# Designing a minibinder for a Hyphomicrobium GIY-YIG protein

The target is a GIY-YIG domain-containing protein from Hyphomicrobium, or possibly one domain of it.

Target sequence: MLSVPELFRRASIEMRGPVPWGSPVNDTSSGVYVIALAETAANFTQNLSEDQLKRWNADQEIIYIGRATRLRKRIAQFYRHEYGRSSPHRGGQDIKLLTGLTQLYWGDATDFANAEKTMIDAFRNEVGALPFGNRMRSAQKRALSN

Starting binder, 81 residues: NAAEAKFEQMLEDYVEDVELFIEEAEFELEDVRSLGEENGKPEDELEEILEEATEEYEPEIEAFKAEKIGDIIAYYNKHLA

Folding the sequences together gives this model.
Amino acid sequence: MLSVPELFRRASIEMRGPVPWGSPVNDTSSGVYVIALAETAANFTQNLSEDQLKRWNADQEIIYIGRATRLRKRIAQFYRHEYGRSSPHRGGQDIKLLTGLTQLYWGDATDFANAEKTMIDAFRNEVGALPFGNRMRSAQKRALSN
Amino acid sequence: NAAEAKFEQMLEDYVEDVELFIEEAEFELEDVRSLGEENGKPEDELEEILEEATEEYEPEIEAFKAEKIGDIIAYYNKHLA
């Protein structure tokens, strides 16, 4: 299992949090945020479809890695979105189906795109897959392929 | 009153959410460009990939706007009209 503190350490970003899901984040800077499971015994996946279960990483607490130009506002936007509606957090909305406690961490980063990439790469290298809530767009897949 | 206050909050949230969505789409296009450059994509292929990315985002933003405007109008008609 890759821990959240280790993820932030590998990206050289000072970790803030955790706070419970839904808690306001009082940080107006750019940076990264990470959503993780906040408990070990819950059945988080009982509402997931078969296709969504294929993306679930067993024994991993980290379920989403994101970036923001404005952490406070972007995280609040994520909190306001209702599952099944059009979403600015396209890949992350499946997290709202989980049944159990989740929590949020964040950290400041001027080069937030590179910080997010570093964290996602660290997770992929350790786990062999993206976090549950992270999905690649078609254009990103094309840009990566040779 | 409470209904008016909620309507005003919905409008404020709408404006902010649309601005944030557009901003993130612009940054994601920059990411696609950078990623393609890192992976050695020829200029003409990179331009095609960026057009594809734009075509993915534009309908998403318009659908989001339409849904939220619909919610706001429905709230107004039920509680304030």
């Amino acid at each position: 299992m890759l821990s959240v503190p280790e993820l932030f350490r590998r990206a050289s970003i000072e970790m803030r949090g955790p706070v419970p899901w839904g808690s306001p984040v009082n940080d107006t800077s750019s940076g990264v945020y990470v959503i993780a499971l906040a408990e070990t015994a819950a059945n988080f996946t009982q509402n997931l479809s078969e296709d969504q279960l294929k993306r679930w990483n067993a024994d991993q607490e980290i379920i989403y890695i994101g970036r923001a130009t404005r952490l406070r506002k972007r995280i609040a936007q994520f909190y306001r979105h209702e599952y099944g509606r059009s979403s600015p957090h396209r890949g992350g909305q499946d997290i709202k189906l989980l049944t159990g406690l989740t929590q949020l961490y964040w950290g400041d980063a001027t080069d937030f795109a590179n910080a997010e990439k570093t964290m996602i790469d660290a997770f992929r290298n350790e786990v062999g897959a993206l976090p549950f809530g992270n999905r690649m767009r078609s254009a990103q897949k094309r840009a990566l392929s040779n | 009153n409470a209904a008016e206050a909620k309507f005003e909050q919905m409008l404020e949230d709408y404006v902010e959410d649309v601005e944030l969505f557009i901003e993130e789409a612009e940054f994601e296009l920059e990411d696609v460009r950078s990623l393609g450059e890192e992976n050695g994509k020829p200029e003409d292929e990179l331009e095609e990939i960026l057009e594809e990315a734009t075509e993915e985002y534009e309908p998403e933003i318009e659908a989001f706007k339409a849904e939220k405007i619909g919610d706001i109008i429905a709230y107004y008609n039920k509680h304030l009209a």

The target's site includes strand residue R67, helical residues K73, R74, Q77, R80, F112, A139, R142, A143 and L144, and loop residues T69, R70, R85 to P88 and R137. The binder faces it with two helices joined by a loop, and all mutations are in the binder. None of these binders has been made or tested, so structures and outcomes alike are computed.

## The middle of helix 1

What happens with E24→Q and F27→E in helix 1, plus E52→I in helix 2?

Prediction: The round is computed to be neutral, so the starting design remains the running best. Q24 adds a hydrogen bond to target Q77. E27 trades packing on target T69 and F112 for a hydrogen bond to T69 and a salt bridge with target R67. I52 rests against target R142, giving up the salt bridge to it and a hydrogen bond to target S138. Gains and losses may cancel.

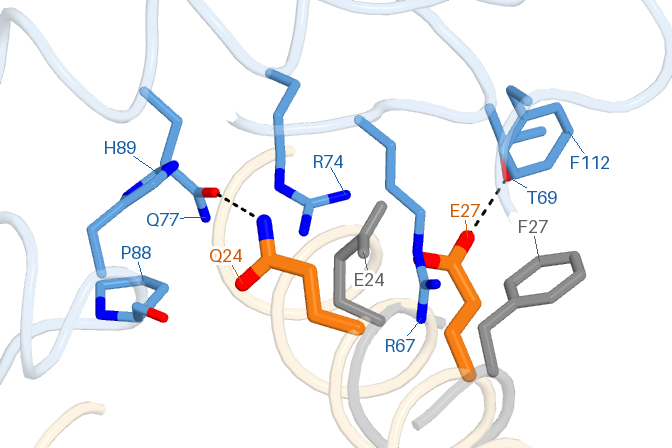
E24→Q and F27→E near target R67, T69, Q77 and F112, with old side chains gray, new ones orange and target residues blue. Dashes in these pictures mark polar contacts in a single prediction; the text counts only contacts that most of the models share.

How do D13→N and F27→M, both in helix 1, compare?

Prediction: The pair ranks higher and becomes the running best. N13 loses steady contact with target R80, while M27 packs on target F112 but leaves T69. Binder E24 gains a salt bridge with target R74. Flexible methionine may fit this spot more easily than a rigid ring, though neither mutation is tested alone.

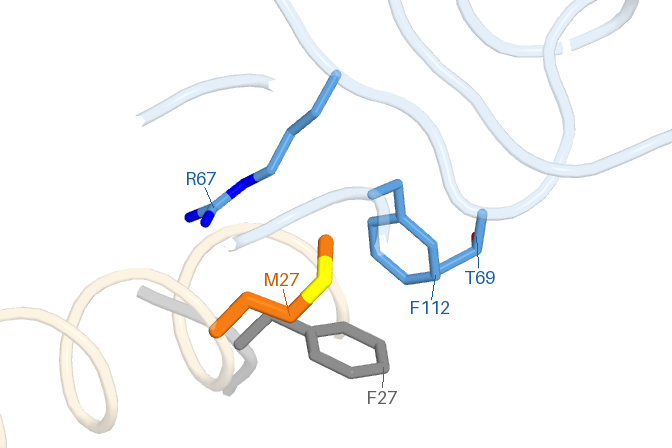
F27→M beside target R67, T69 and F112.

What about L20→W in helix 1 with E60→S in helix 2?

Prediction: The swap is predicted to be harmless but no help, and is not kept. Leucine lies against target K73 and Q77; the larger tryptophan spreads over R74, Q77, P88 and H89. S60 gives up salt bridges with target R90 and R137, which may offset the broader packing.

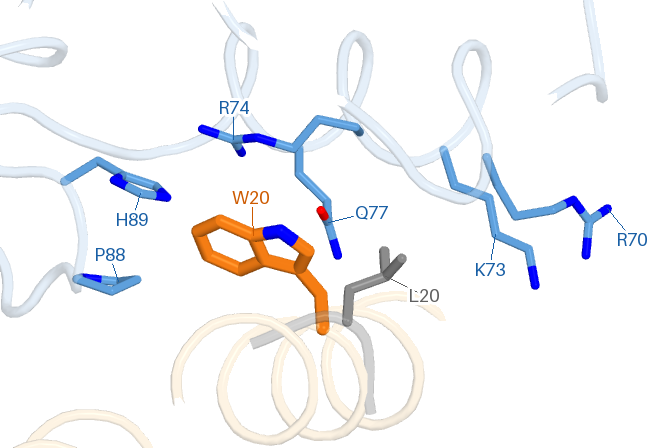
L20→W among target K73, R74, Q77, P88 and H89.

## Charged positions on the helices and loop

Where does E16→D in helix 1 lead, combined with E52→P and Y57→A in helix 2?

Prediction: This variant is inferior by the score. D16 preserves the packing and salt bridge with target K73. P52 loses its links to target S138 and R142, and A57 loses tyrosine's packing and hydrogen bond with target R137. Proline also disrupts helices, so the helix 2 mutations are the likelier cause.

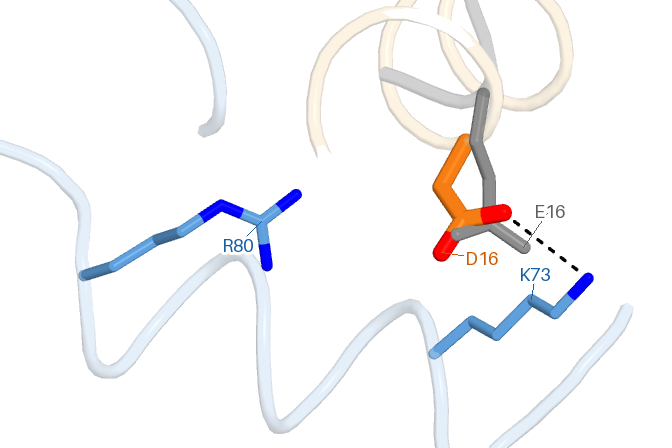
E16→D beside target K73 and R80.

What follows from K41→D in the loop and E52→V in helix 2?

Prediction: A large predicted loss, with no reliable binding arrangement. In the running best, K41 hydrogen-bonds to the backbone of target R142 and S145, and E52 pairs with R142. A short acid may sit poorly near backbone carbonyls, and valine cannot form a salt bridge, but the new contacts are unknown.

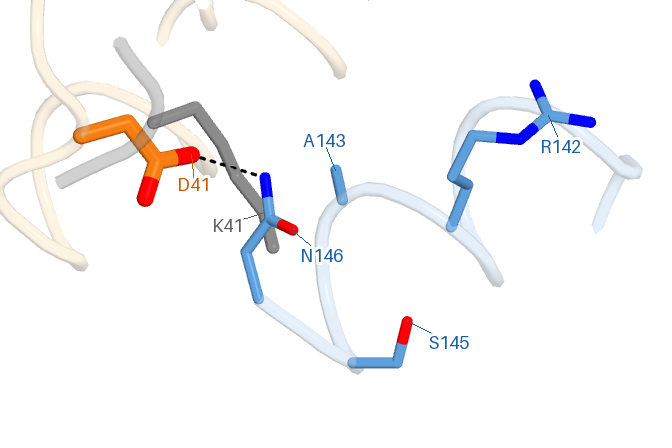
K41→D near target R142, A143, S145 and N146.

How does the binder respond to D17→E and G36→A in helix 1?

Prediction: It ranks lower. D17 packs on target Q77, hydrogen-bonds to it through backbone and forms a salt bridge with target R80. E17 has the same charge yet holds no stable contact, suggesting that length matters here. A36 adds packing on target A143, evidently without compensating.

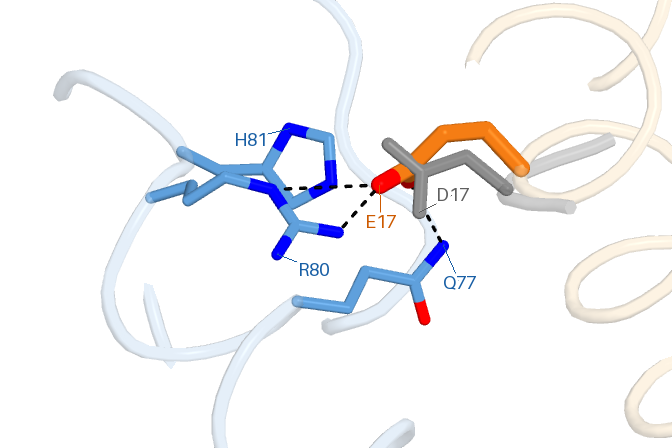
D17→E near target Q77, R80 and H81.

And D17→A in helix 1 with A53→N in helix 2?

Prediction: The combination is computed to be strongly unfavorable, and its placement on the target is uncertain. Alanine removes the acid that pairs with target R80. A53 only grazes target A139, and its replacement, asparagine, is a poor helix former. Either could contribute.

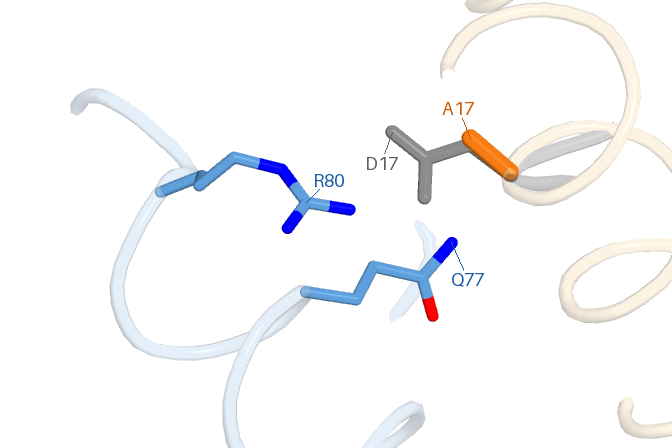
D17→A, laid onto the earlier design's pose, near target Q77 and R80.

## Side chains facing target Q77, A139 and T69

What comes of L20→H in helix 1 and E52→G in helix 2?

Prediction: The result is a predicted loss. H20 hydrogen-bonds to target R74 and packs on R74 and Q77, leaving K73. G52 loses the links to target S138 and R142. Since an earlier variant gives up those links without falling in rank, glycine's helix-loosening flexibility or the polar histidine may also matter.

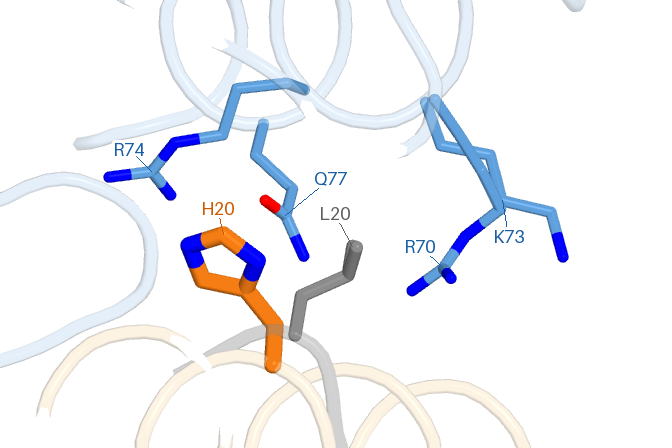
L20→H among target K73, R74 and Q77.

How do I49→G and A63→P in helix 2 fare?

Prediction: They rank far lower. I49 packs on target A139 and R142, which glycine hardly reaches. Position 63 only brushes target S86 as either residue, and binder F21 loses its packing on target S87 and P88. Two helix-breaking residues plausibly unsettle the binder while removing a hydrophobic contact.

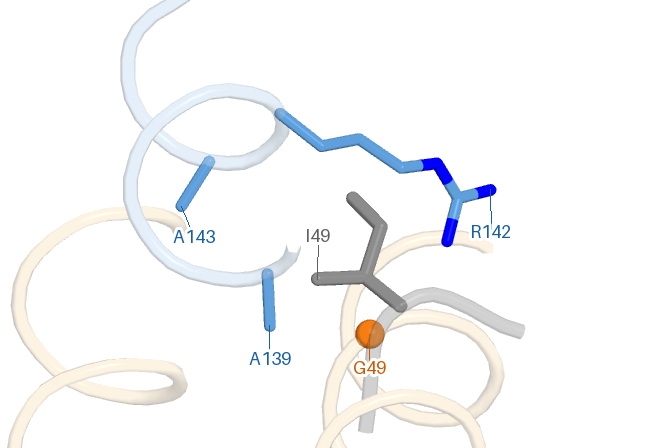
I49→G near target A139, R142 and A143.

What is the effect of E23→Y and E28→A in helix 1?

Prediction: The pair is predicted to be very harmful. E23 packs on and hydrogen-bonds to target T69 and forms a salt bridge with target R70, whereas tyrosine merely skims T69 and F112. A28 forfeits a salt bridge with target R67. Removing acids from beside these arginines probably explains the drop.

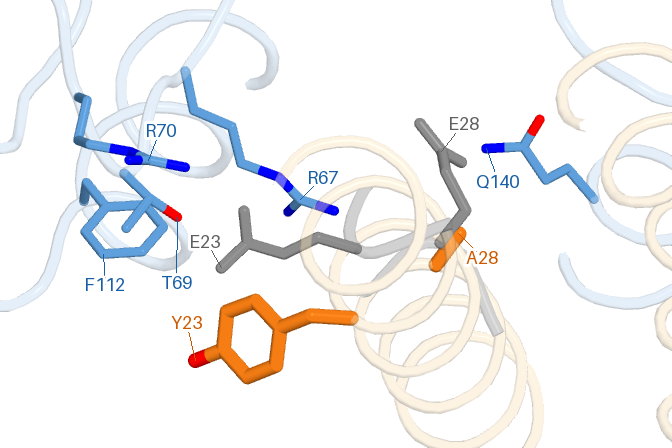
E23→Y and E28→A near target R67, T69, R70 and F112.

## The binder loop and the target's C-terminal end

How does a round with V32→Y in helix 1, K41→Y in the loop and F64→I in helix 2 turn out?

Prediction: It is computed to be unfavorable. Y32 extends valine's packing on target A139 to Q140. Y41 keeps a hydrogen bond to the backbone of target R142, loses the one to S145, and packs on A143 and N146. I64 retains target S86 but exchanges P88 for S87. These contacts do not clearly explain the decline.

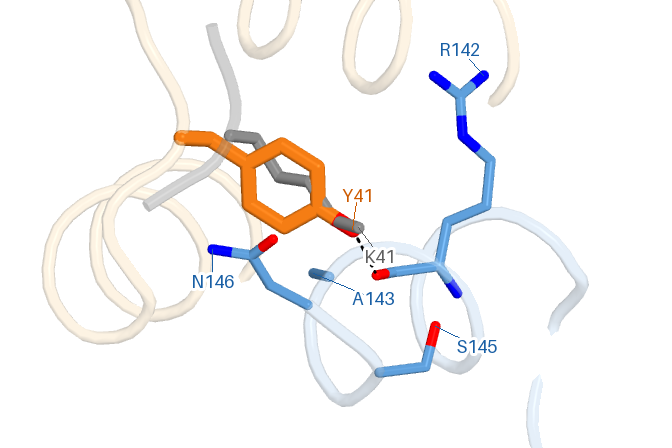
K41→Y beside target R142, A143, S145 and N146.

What about E16→D in helix 1, K41→M in the loop and A53→Q in helix 2?

Prediction: The set is superior by the score and is carried forward as the running best. D16 again holds target K73. M41 replaces lysine's hydrogen bonds with packing along target R142, A143 and N146. Q53 reaches target R137 and A139, and binder N39 gains a hydrogen bond to the backbone of target A143. Long, flexible side chains may suit both 41 and 53, though credit cannot be divided.

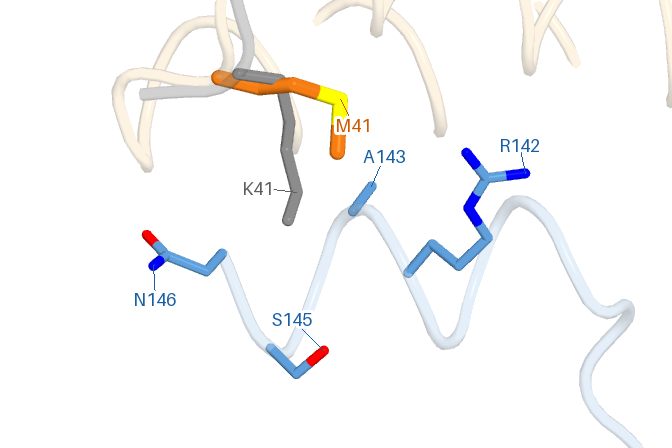
K41→M beside target R142, A143, S145 and N146.

## Along helix 1

What do L20→D and E24→D, a turn apart in helix 1, do?

Prediction: They bring a predicted loss. D20 swaps packing on target K73 and Q77 for salt bridges with R70 and K73, while binder D16 loses its hold on K73. The shorter D24 keeps target R67 but loses R74. Extra negative charge apparently cannot replace packing and reach.

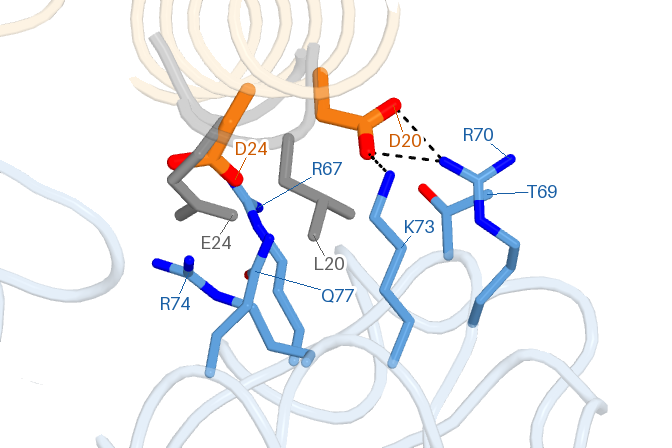
L20→D and E24→D among target R67, R70, K73, R74 and Q77.

How does the design handle E23→R in helix 1 and E52→R in helix 2?

Prediction: It is far inferior by the score, and no dependable complex emerges. The original glutamates pair with target R70 and R142, respectively. Reversing both charges would put arginine opposite arginine, so repulsion is a likely cause.

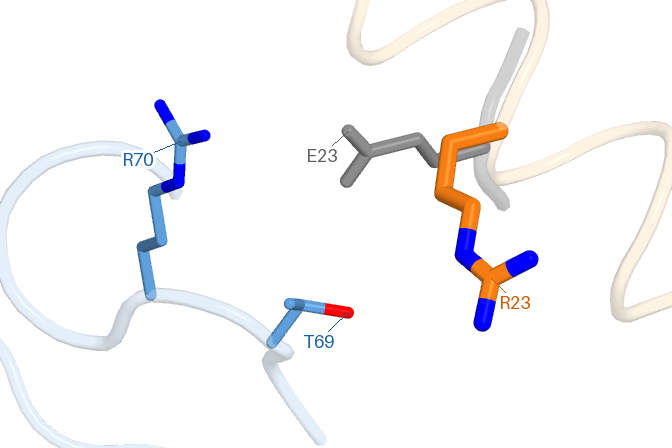
E23→R near target T69 and R70.

What happens with E23→D and L35→W in helix 1?

Prediction: This variant ranks much lower, and the binder finds no well-defined position. Aspartate may be too short to reach target T69 and R70 as E23 does. Tryptophan may be too bulky where L35 fits against target A143 and L144. The two effects cannot be separated.

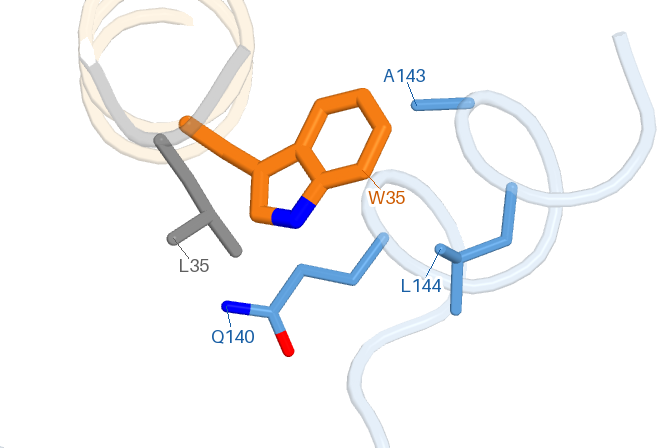
L35→W near target Q140, A143 and L144.

Where do F21→Y in helix 1 and P42→F in the loop leave the design?

Prediction: They give a predicted gain and join the running best. Y21 packs on target S87 and P88 just as phenylalanine does, and position 42 has no lasting target contact before or after. Elsewhere, binder N13 now hydrogen-bonds to target R80, and binder D17 shifts its packing from target Q77 to P88. The mutated residues' own contacts do not explain the improvement.

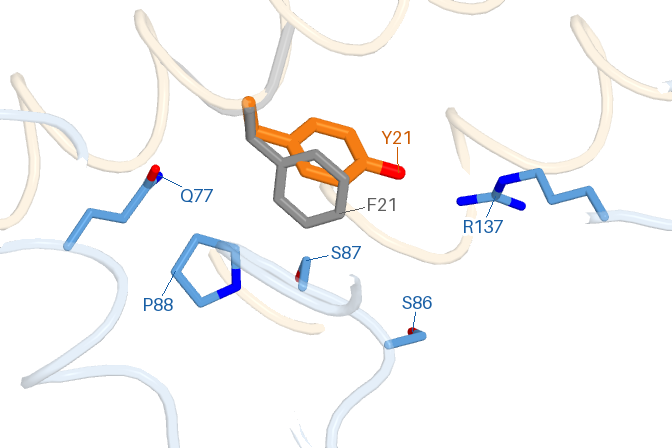
F21→Y near target S86, S87 and P88.

## What this target wants from a binder

The overall best carries D13→N, E16→D, F21→Y, F27→M, K41→M, P42→F and A53→Q. It ranks far higher than the start, with a confidently predicted interface.

Its sequence: NAAEAKFEQMLENYVDDVELYIEEAEMELEDVRSLGEENGMFEDELEEILEEQTEEYEPEIEAFKAEKIGDIIAYYNKHLA

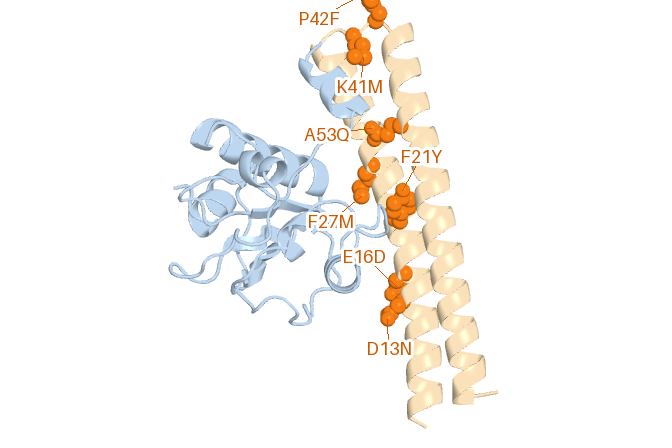
The whole final complex, with the target pale blue, the binder pale orange and side chains that differ from the start as orange spheres.

The predictions favor acids of suitable length opposite the target's basic residues: binder D17 at R80, E23 at R70, E24 at R67 and R74, and D16 or E16 at K73. Binder E28, E52 and E60 add salt bridges to target R137 or R142, although 52 and 60 each appear replaceable in one combination.

Among these charges, the predictions favor packing: binder L20 on target K73 and Q77, aromatic rings at 21 and 64 on S87 and P88, and M27 on F112. Binder V32, L35, M41, I49 and Q53 cover the target's C-terminal stretch from R137 onward.

Variants rank lower when they put glycine or proline in helix 2, arginine opposite target arginines, histidine or aspartate at 20, or any tested replacement at 17 or 23. Because every round combines mutations, these preferences remain inferences.